# Substitutions in a nanobody designed against methyltransferase G

The target was ribosomal RNA small subunit methyltransferase G from Desulfobulbaceae, or possibly one domain of it. Its site combined helical surfaces, a largely nonpolar loop and the edge of a strand.

Target sequence: MCDRQLLSRGLQTLAIPLEESRLDNILTYCRELQKWNTKINLIARNTPADEVIDKHFLDSLTLLPIIVQYGGKTPTLLDVGTGAGFPGLVLAAVVPELQVTLVEPREKRVVFLRHIVRTLGLENVRIIVSRLEQAGLESERFTFITSRAVAGINRFLPMVENLATWDTRVIVMRSAQGEEQDDIELADSGWQLVEDLCFTLPQSGAARLLSVLRRV

Starting nanobody: QVQLVESGGGSVQPGGSLRLSCVVSGYDSSPYFMGWFRQVPGKGLEWVSGIFVASGITYYADSVKGRFTISQDNAKNTVYLQMNSLKPEDTAMYYCAALLKYSGGRPVSSYWGKGTQVTVSS

Backbone model:
Amino acid sequence: MCDRQLLSRGLQTLAIPLEESRLDNILTYCRELQKWNTKINLIARNTPADEVIDKHFLDSLTLLPIIVQYGGKTPTLLDVGTGAGFPGLVLAAVVPELQVTLVEPREKRVVFLRHIVRTLGLENVRIIVSRLEQAGLESERFTFITSRAVAGINRFLPMVENLATWDTRVIVMRSAQGEEQDDIELADSGWQLVEDLCFTLPQSGAARLLSVLRRV
Amino acid sequence: QVQLVESGGGSVQPGGSLRLSCVVSGYDSSPYFMGWFRQVPGKGLEWVSGIFVASGITYYADSVKGRFTISQDNAKNTVYLQMNSLKPEDTAMYYCAALLKYSGGRPVSSYWGKGTQVTVSS
């Protein structure tokens, strides 16, 4: 079901280097997700395992090059509205030095997140059960801030601007089809687009755009 | 058209050395990341080494640490893999890979070369 060769070939296609020992963590996570999704709505119901690997795990792992490039020695990442842990818990599972804060208001999803943390023995994860504005993070700063679940850049950037320093990179995960307009309106916003990476997910063919932004 | 071209493969005795090169052409900027993967007979593809071009940060698989060195020549969009103390288990097809920053004329960031064979045997 959650196939090691499918995961490995997917990472190869995307040119993402990941140590072989870290694939076991992803496969365990994938199997537990499939198991729990039969009882709670973590992802779309009845999603095949190859689609789960492609659209959720490989999709999340496309952030690895950015984390490595800009993380430094003690990187921190905030994942806003992490859901079933995408991308933040996936990254925590394969980057032990990355200190990950997951913000998720839905308690059933949080129960699953805690189960993954225990099952994989992760020591680099904090879970906050709330909406972001009630998470008590006002005095904290992060190396990276990301979200997969937000409606668009125009809504996400104001939500996180007080958590970002000049050194923070905000990573917006987007589909490359159909949602182009938010990038164009960064003039006078206090933010600049630093770079984009675009990946075609190997199984689905879905185009994913990672937009990296910084405060001006 | 973006192309990655590997060179420097060949046959050597155990304990020998080879230097692989990979050149990116058809891209008018610096790559984001360049690296080496290999396919060992009887095993799947595995990563070997990589370098993030702007930061100079390098990575190595545990199996090659201390024996292999990745380096770059940014003026030529080229990376090198110096492989020393080669062992029979290093026998593989070695592939260069690159992550290029997204451009409107290139729909994806991930690019691969055709590979160069390395054979280590008596």

Residues are numbered sequentially along each chain, without an antibody numbering scheme. All structures and binding effects described here were computed, and none has been checked by experiment.

At the start, nanobody F33 and W47 rested against target loop residue P17, while nanobody F52 covered the target helix at P65, V68 and Q69. CDR3 ran along the target strand from D196 to F199. Each variant was made from the best design so far, the incumbent, and compared with it.

1. Y32I, V53I and P107S together were predicted to improve binding, and this variant became the incumbent. In CDR1, Y32 had lain against target P65, Q69, E195 and L197 and hydrogen-bonded to E195, whereas isoleucine only grazed Q69 and L197. Position 53 in CDR2 made no steady contact, and position 107 in CDR3 still just brushed target C198. The nanobody shifted, bringing its S55 against target Q69 and its K101 against L197. This repositioning may explain the gain, but no single substitution could be credited.

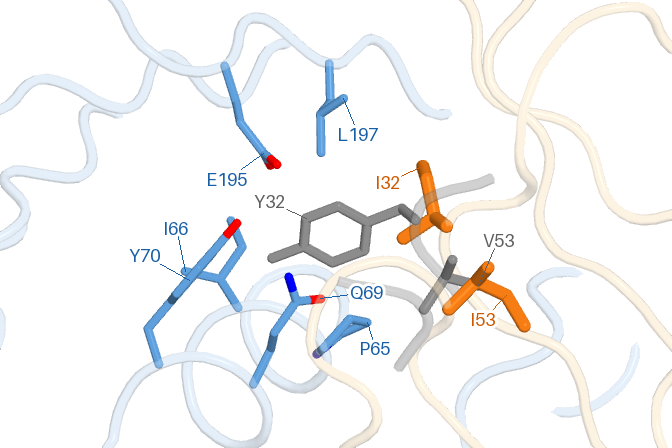
Y32I and V53I are shown with target P65, Q69, E195 and L197, with old side chains gray, new ones orange and target residues blue. Each close-up shows one of several predicted models, with close polar atoms joined by dashes; only those that persist from model to model count as bonds in the text.

2. F33I in CDR1 and F52Y in CDR2 also improved predicted binding and were carried forward. Isoleucine kept the contact with target P17 and added I16, suggesting that a branched aliphatic group suited this nonpolar loop. Tyrosine stayed on target P65 and V68 while exchanging Q69 for P17, so its ring spanned helix and loop.

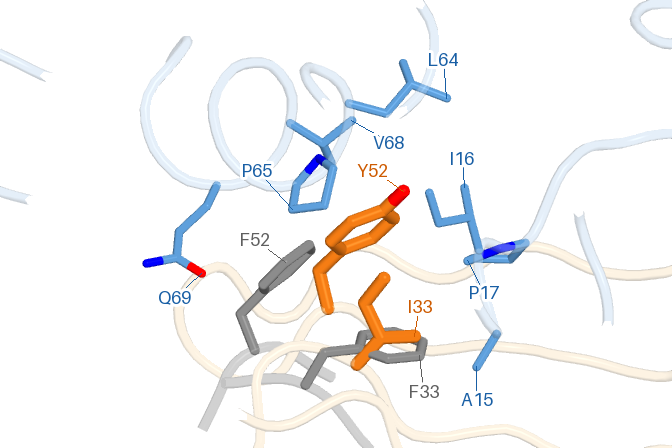
F33I and F52Y appear beside target I16, P17, P65 and V68.

3. V108S in CDR3 left predicted binding about the same, and the incumbent stayed. Valine had nestled against target L197, C198 and F199, with a backbone hydrogen bond to C198. The smaller, polar serine merely skimmed that strand. New contacts elsewhere, including nanobody Y52 with target Q69, may have offset the loss.

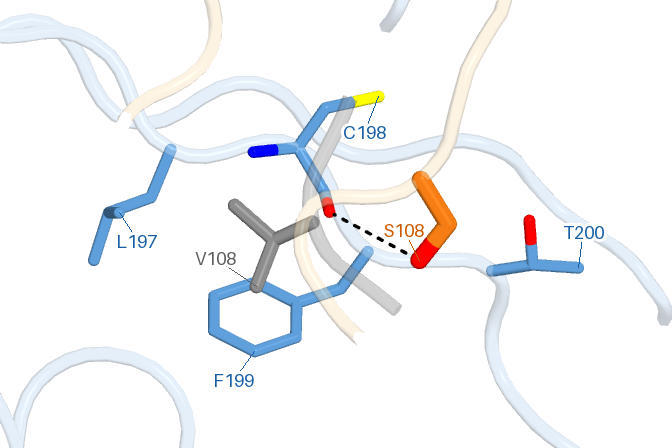
V108S is shown with target L197, C198, F199 and T200.

4. Y59N in CDR2 with S110R in CDR3 was predicted to impair binding greatly and was discarded. Asparagine retained target P17 but lost the tyrosine's contact with E19. Arginine replaced serine's hydrogen bond to the target T13 backbone with one to Q12, and lay across T13 and A15. Either the missing aromatic surface or the added bulk could have been responsible.

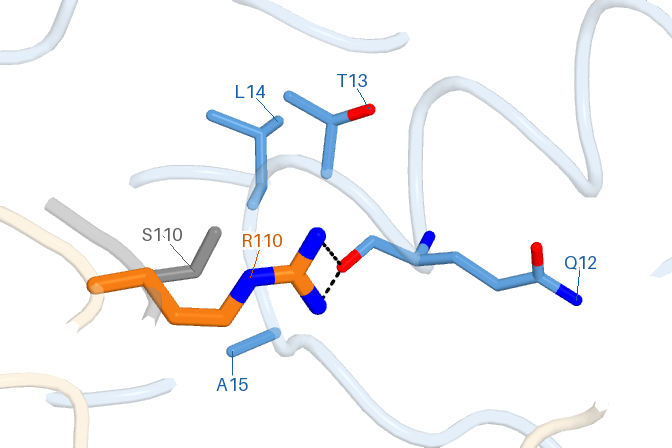
S110R is drawn beside target Q12, T13, L14 and A15.

5. Combining Y52M and A54Y in CDR2 with A98S in CDR3 sharply impaired modeled binding, so the incumbent remained. Methionine touched target P65, V68 and Q69 but no longer reached P17. Tyrosine at 54 made less contact with target Q69 than alanine had, while position 98 stayed at the fringe of target A15. Loss of the ring between helix and loop was one plausible cause.

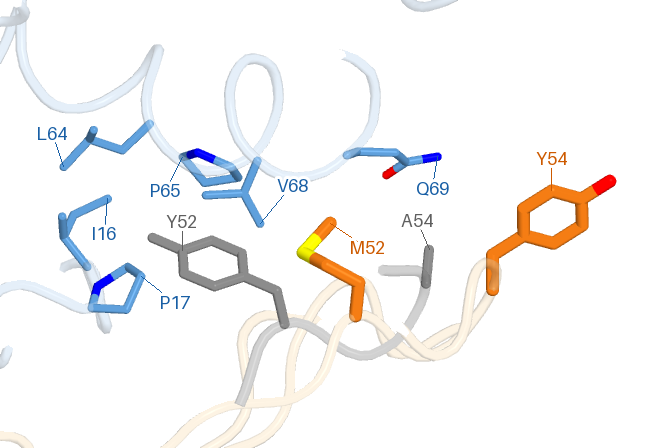
Y52M and A54Y are shown with target P17, P65, V68 and Q69.

6. I57T in CDR2, with L99P and V108A in CDR3, was predicted to impair binding severely and was dropped. Position 57 lost target V68, and position 108 lost the target strand, including its backbone bond to C198. Proline settled on target A15, where leucine had lightly touched a wider nonpolar patch. The nanobody moved, perhaps because it had shed hydrophobic surface or because proline constrained CDR3.

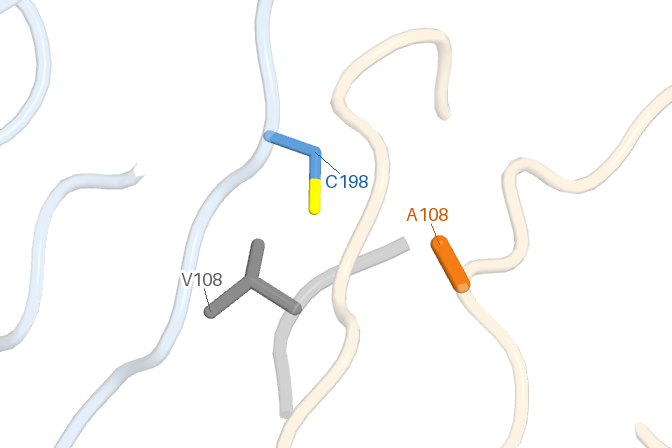
V108A appears near target C198, with the old binder laid onto the new pose.

7. I33M alone greatly impaired predicted binding, and isoleucine was kept. Methionine met target A15 instead of I16 and P17, and nanobody Y52 also lost P17. Since both side chains are hydrophobic, the loop apparently favored the compact, branched shape over a longer, flexible one.

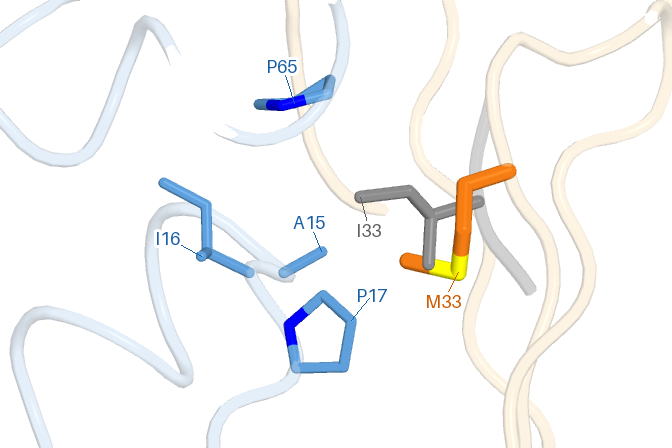
I33M is shown with target A15, I16, P17 and P65.

8. Y59F with L99F was expected to impair binding substantially and was not adopted. Nanobody Y59 had contacted target P17 and E19, and L99 had sat loosely among target L14, A15, I16, P65 and F199. The variant could not be placed reliably, so its contacts could not show whether the missing hydroxyl or the added ring mattered.

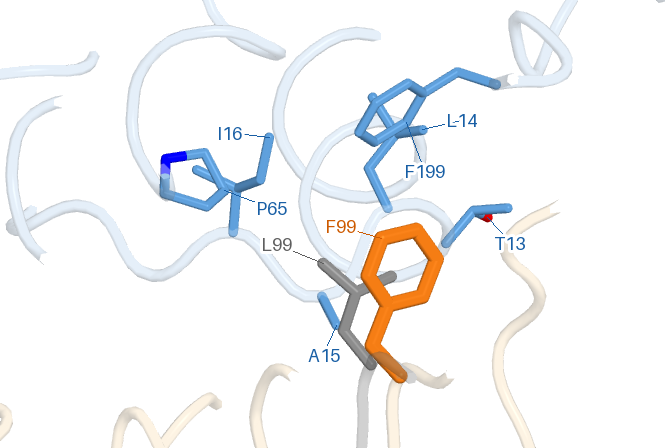
L99F is drawn with target L14, A15, I16, P65 and F199.

9. The CDR3 pair R106Y and V108Y was predicted to impair binding markedly and was set aside. Both positions kept their backbone bonds to target C198. However, position 106 lost its salt bridge to target D196 and its packing against C198 and L209, while position 108 packed against only L197. Bulky rings may have fitted this strand poorly despite the preserved backbone pairing.

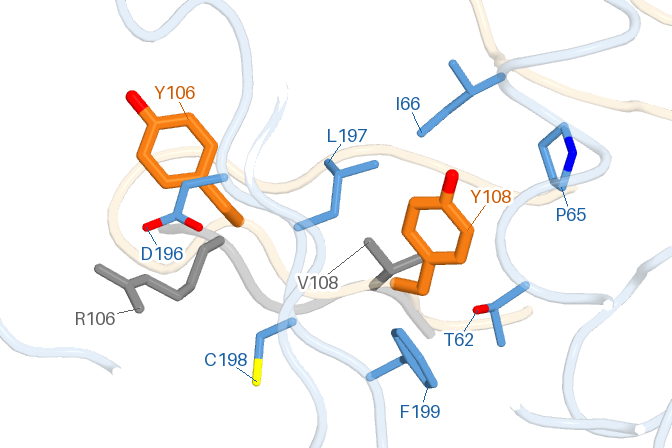
R106Y and V108Y appear with target D196, L197, C198 and F199.

10. A54R in CDR2 was predicted to improve binding and gave a new incumbent. Alanine had touched only target Q69, whereas arginine also reached Y70 and formed a backbone hydrogen bond with Q69. Nearby, nanobody Y52 gained Q69, and S55 bonded to the target V68 backbone. The long side chain seemingly helped seat CDR2 along the helix, without forming a salt bridge.

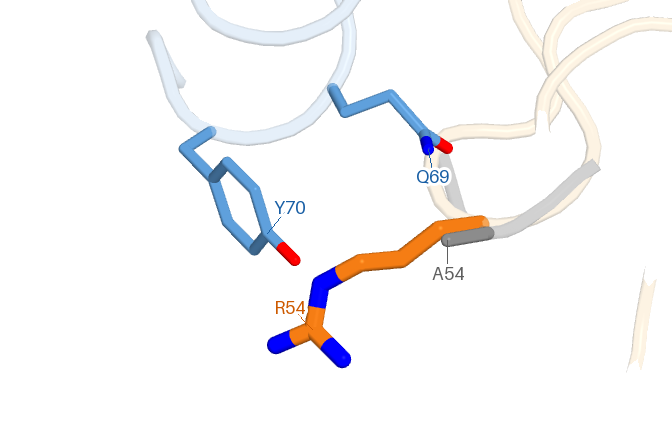
A54R is shown beside target Q69 and Y70.

11. M34T, R106S and S109T made little difference to predicted binding and were not retained. Positions 34 in CDR1 and 109 in CDR3 had no steady target contact before or after. Serine at 106 gave up the salt bridge to target D196 but kept the backbone bond to C198, and nanobody K101 gained a bond to the D196 backbone. The salt bridge therefore seemed dispensable in this setting.

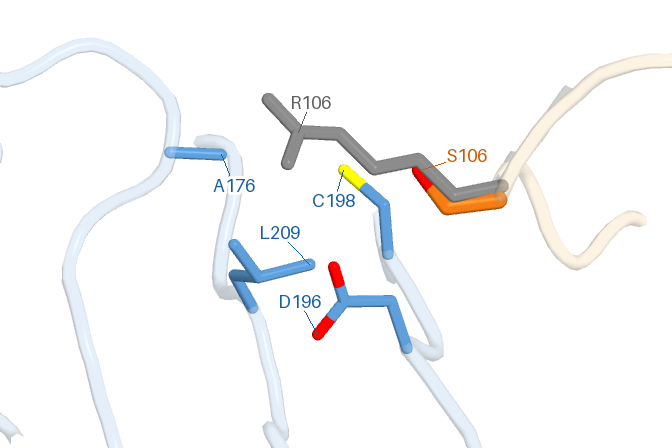
R106S is drawn with target D196, C198 and L209.

12. Y52R, S55Y and Y59F, all in CDR2, strongly impaired predicted binding, and the incumbent stood. The original residues had together contacted target P17, E19, P65, V68 and Q69. No dependable arrangement emerged for the variant, so a penalty for placing charge against the nonpolar patch remained conjecture.

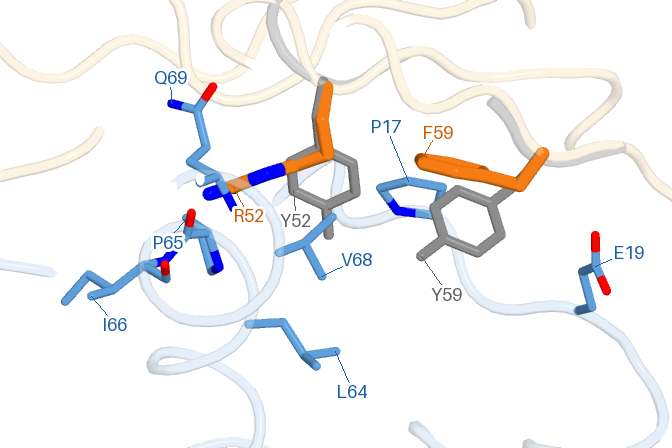
Y52R and Y59F appear with target P17, E19, P65 and V68, with the variant laid onto the incumbent's pose.

13. Y52F, R106H and S110K were predicted to impair binding greatly and were rejected. Phenylalanine kept the tyrosine's target partners, although nanobody S55 lost its bond to target V68. Histidine preserved the backbone bond to target C198 but not the D196 salt bridge. Lysine spread over target T13 and A15 and bonded to the Q12 and T13 backbones. These contacts did not single out a cause.

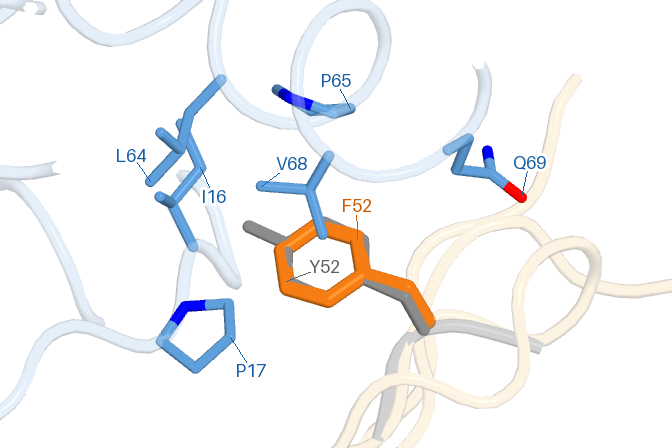
Y52F is shown among target P17, P65, V68 and Q69.

14. With D28G in CDR1, predicted binding was essentially unchanged, and aspartate stayed. Neither residue made steady contact with the target, consistent with a position outside the interface.

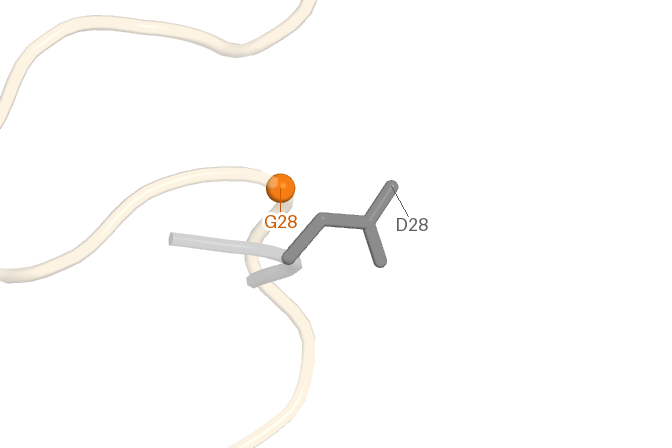
D28G is shown with no target residue close enough to draw.

15. Y52F by itself was predicted to impair binding severely, so tyrosine was retained. The ring still met target P17, P65 and V68, but traded Q69 for L64. Nanobody R54 lost its bond to target Q69 and its contact with Y70, and S55 lost its bond to V68. The tyrosine hydroxyl had shown no hydrogen bond to the target, so it may have acted indirectly by positioning CDR2. Its removal could also have sufficed to explain variant 13.

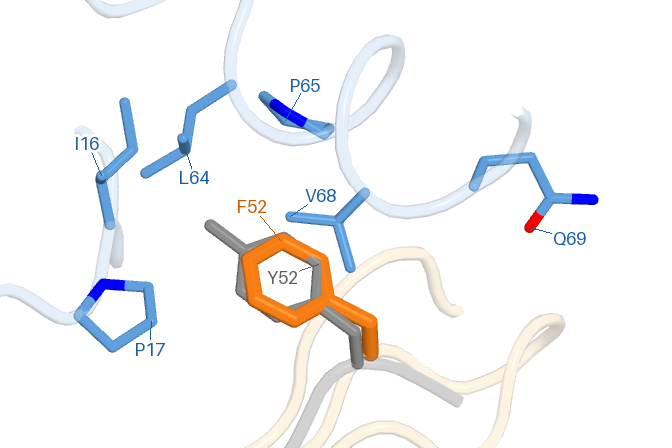
Y52F is drawn with target P17, L64, P65, V68 and Q69.

The best design was variant 10, which carried Y32I, F33I, F52Y, V53I, A54R and P107S. It was predicted to bind far better than the starting nanobody, and its interface was modeled with confidence.

Final nanobody: QVQLVESGGGSVQPGGSLRLSCVVSGYDSSPIIMGWFRQVPGKGLEWVSGIYIRSGITYYADSVKGRFTISQDNAKNTVYLQMNSLKPEDTAMYYCAALLKYSGGRSVSSYWGKGTQVTVSS

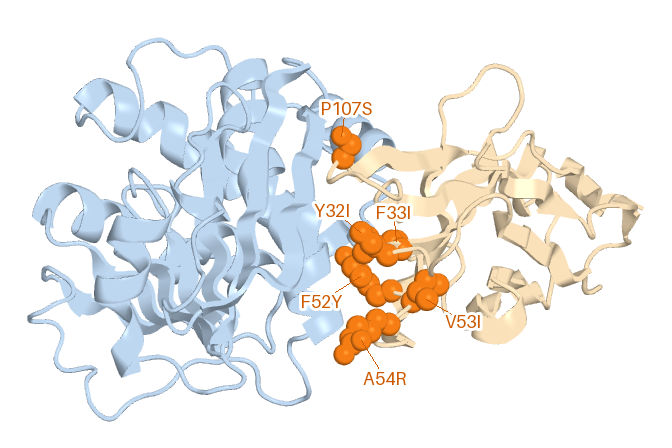
The final complex is shown with the target pale blue, the nanobody pale orange and side chains that differ from the start as orange spheres.

The predictions favored a binder that joined the target's I16–P17 loop to its P65–Y70 helical surface. The clearest preferences on the nanobody were branched isoleucine over methionine at 33, tyrosine over phenylalanine at 52, and long arginine over alanine at 54. Around these, small polar S55, hydrophobic I57 and aromatic Y59 extended the interface, although none was tested alone. In the framework, W47 covered the target loop and K65 formed a salt bridge with target E19.

On the target strand, nanobody positions 106 and 108 paired with the C198 backbone, and each tolerated serine in a separate variant. The predictions disfavored variants with tyrosine at both positions, a long cationic residue at 110, proline or phenylalanine at 99, or a replacement for Y59, though all of these came from combined substitutions. The best-supported changes to avoid were I33M and Y52F, which looked conservative yet each greatly impaired predicted binding.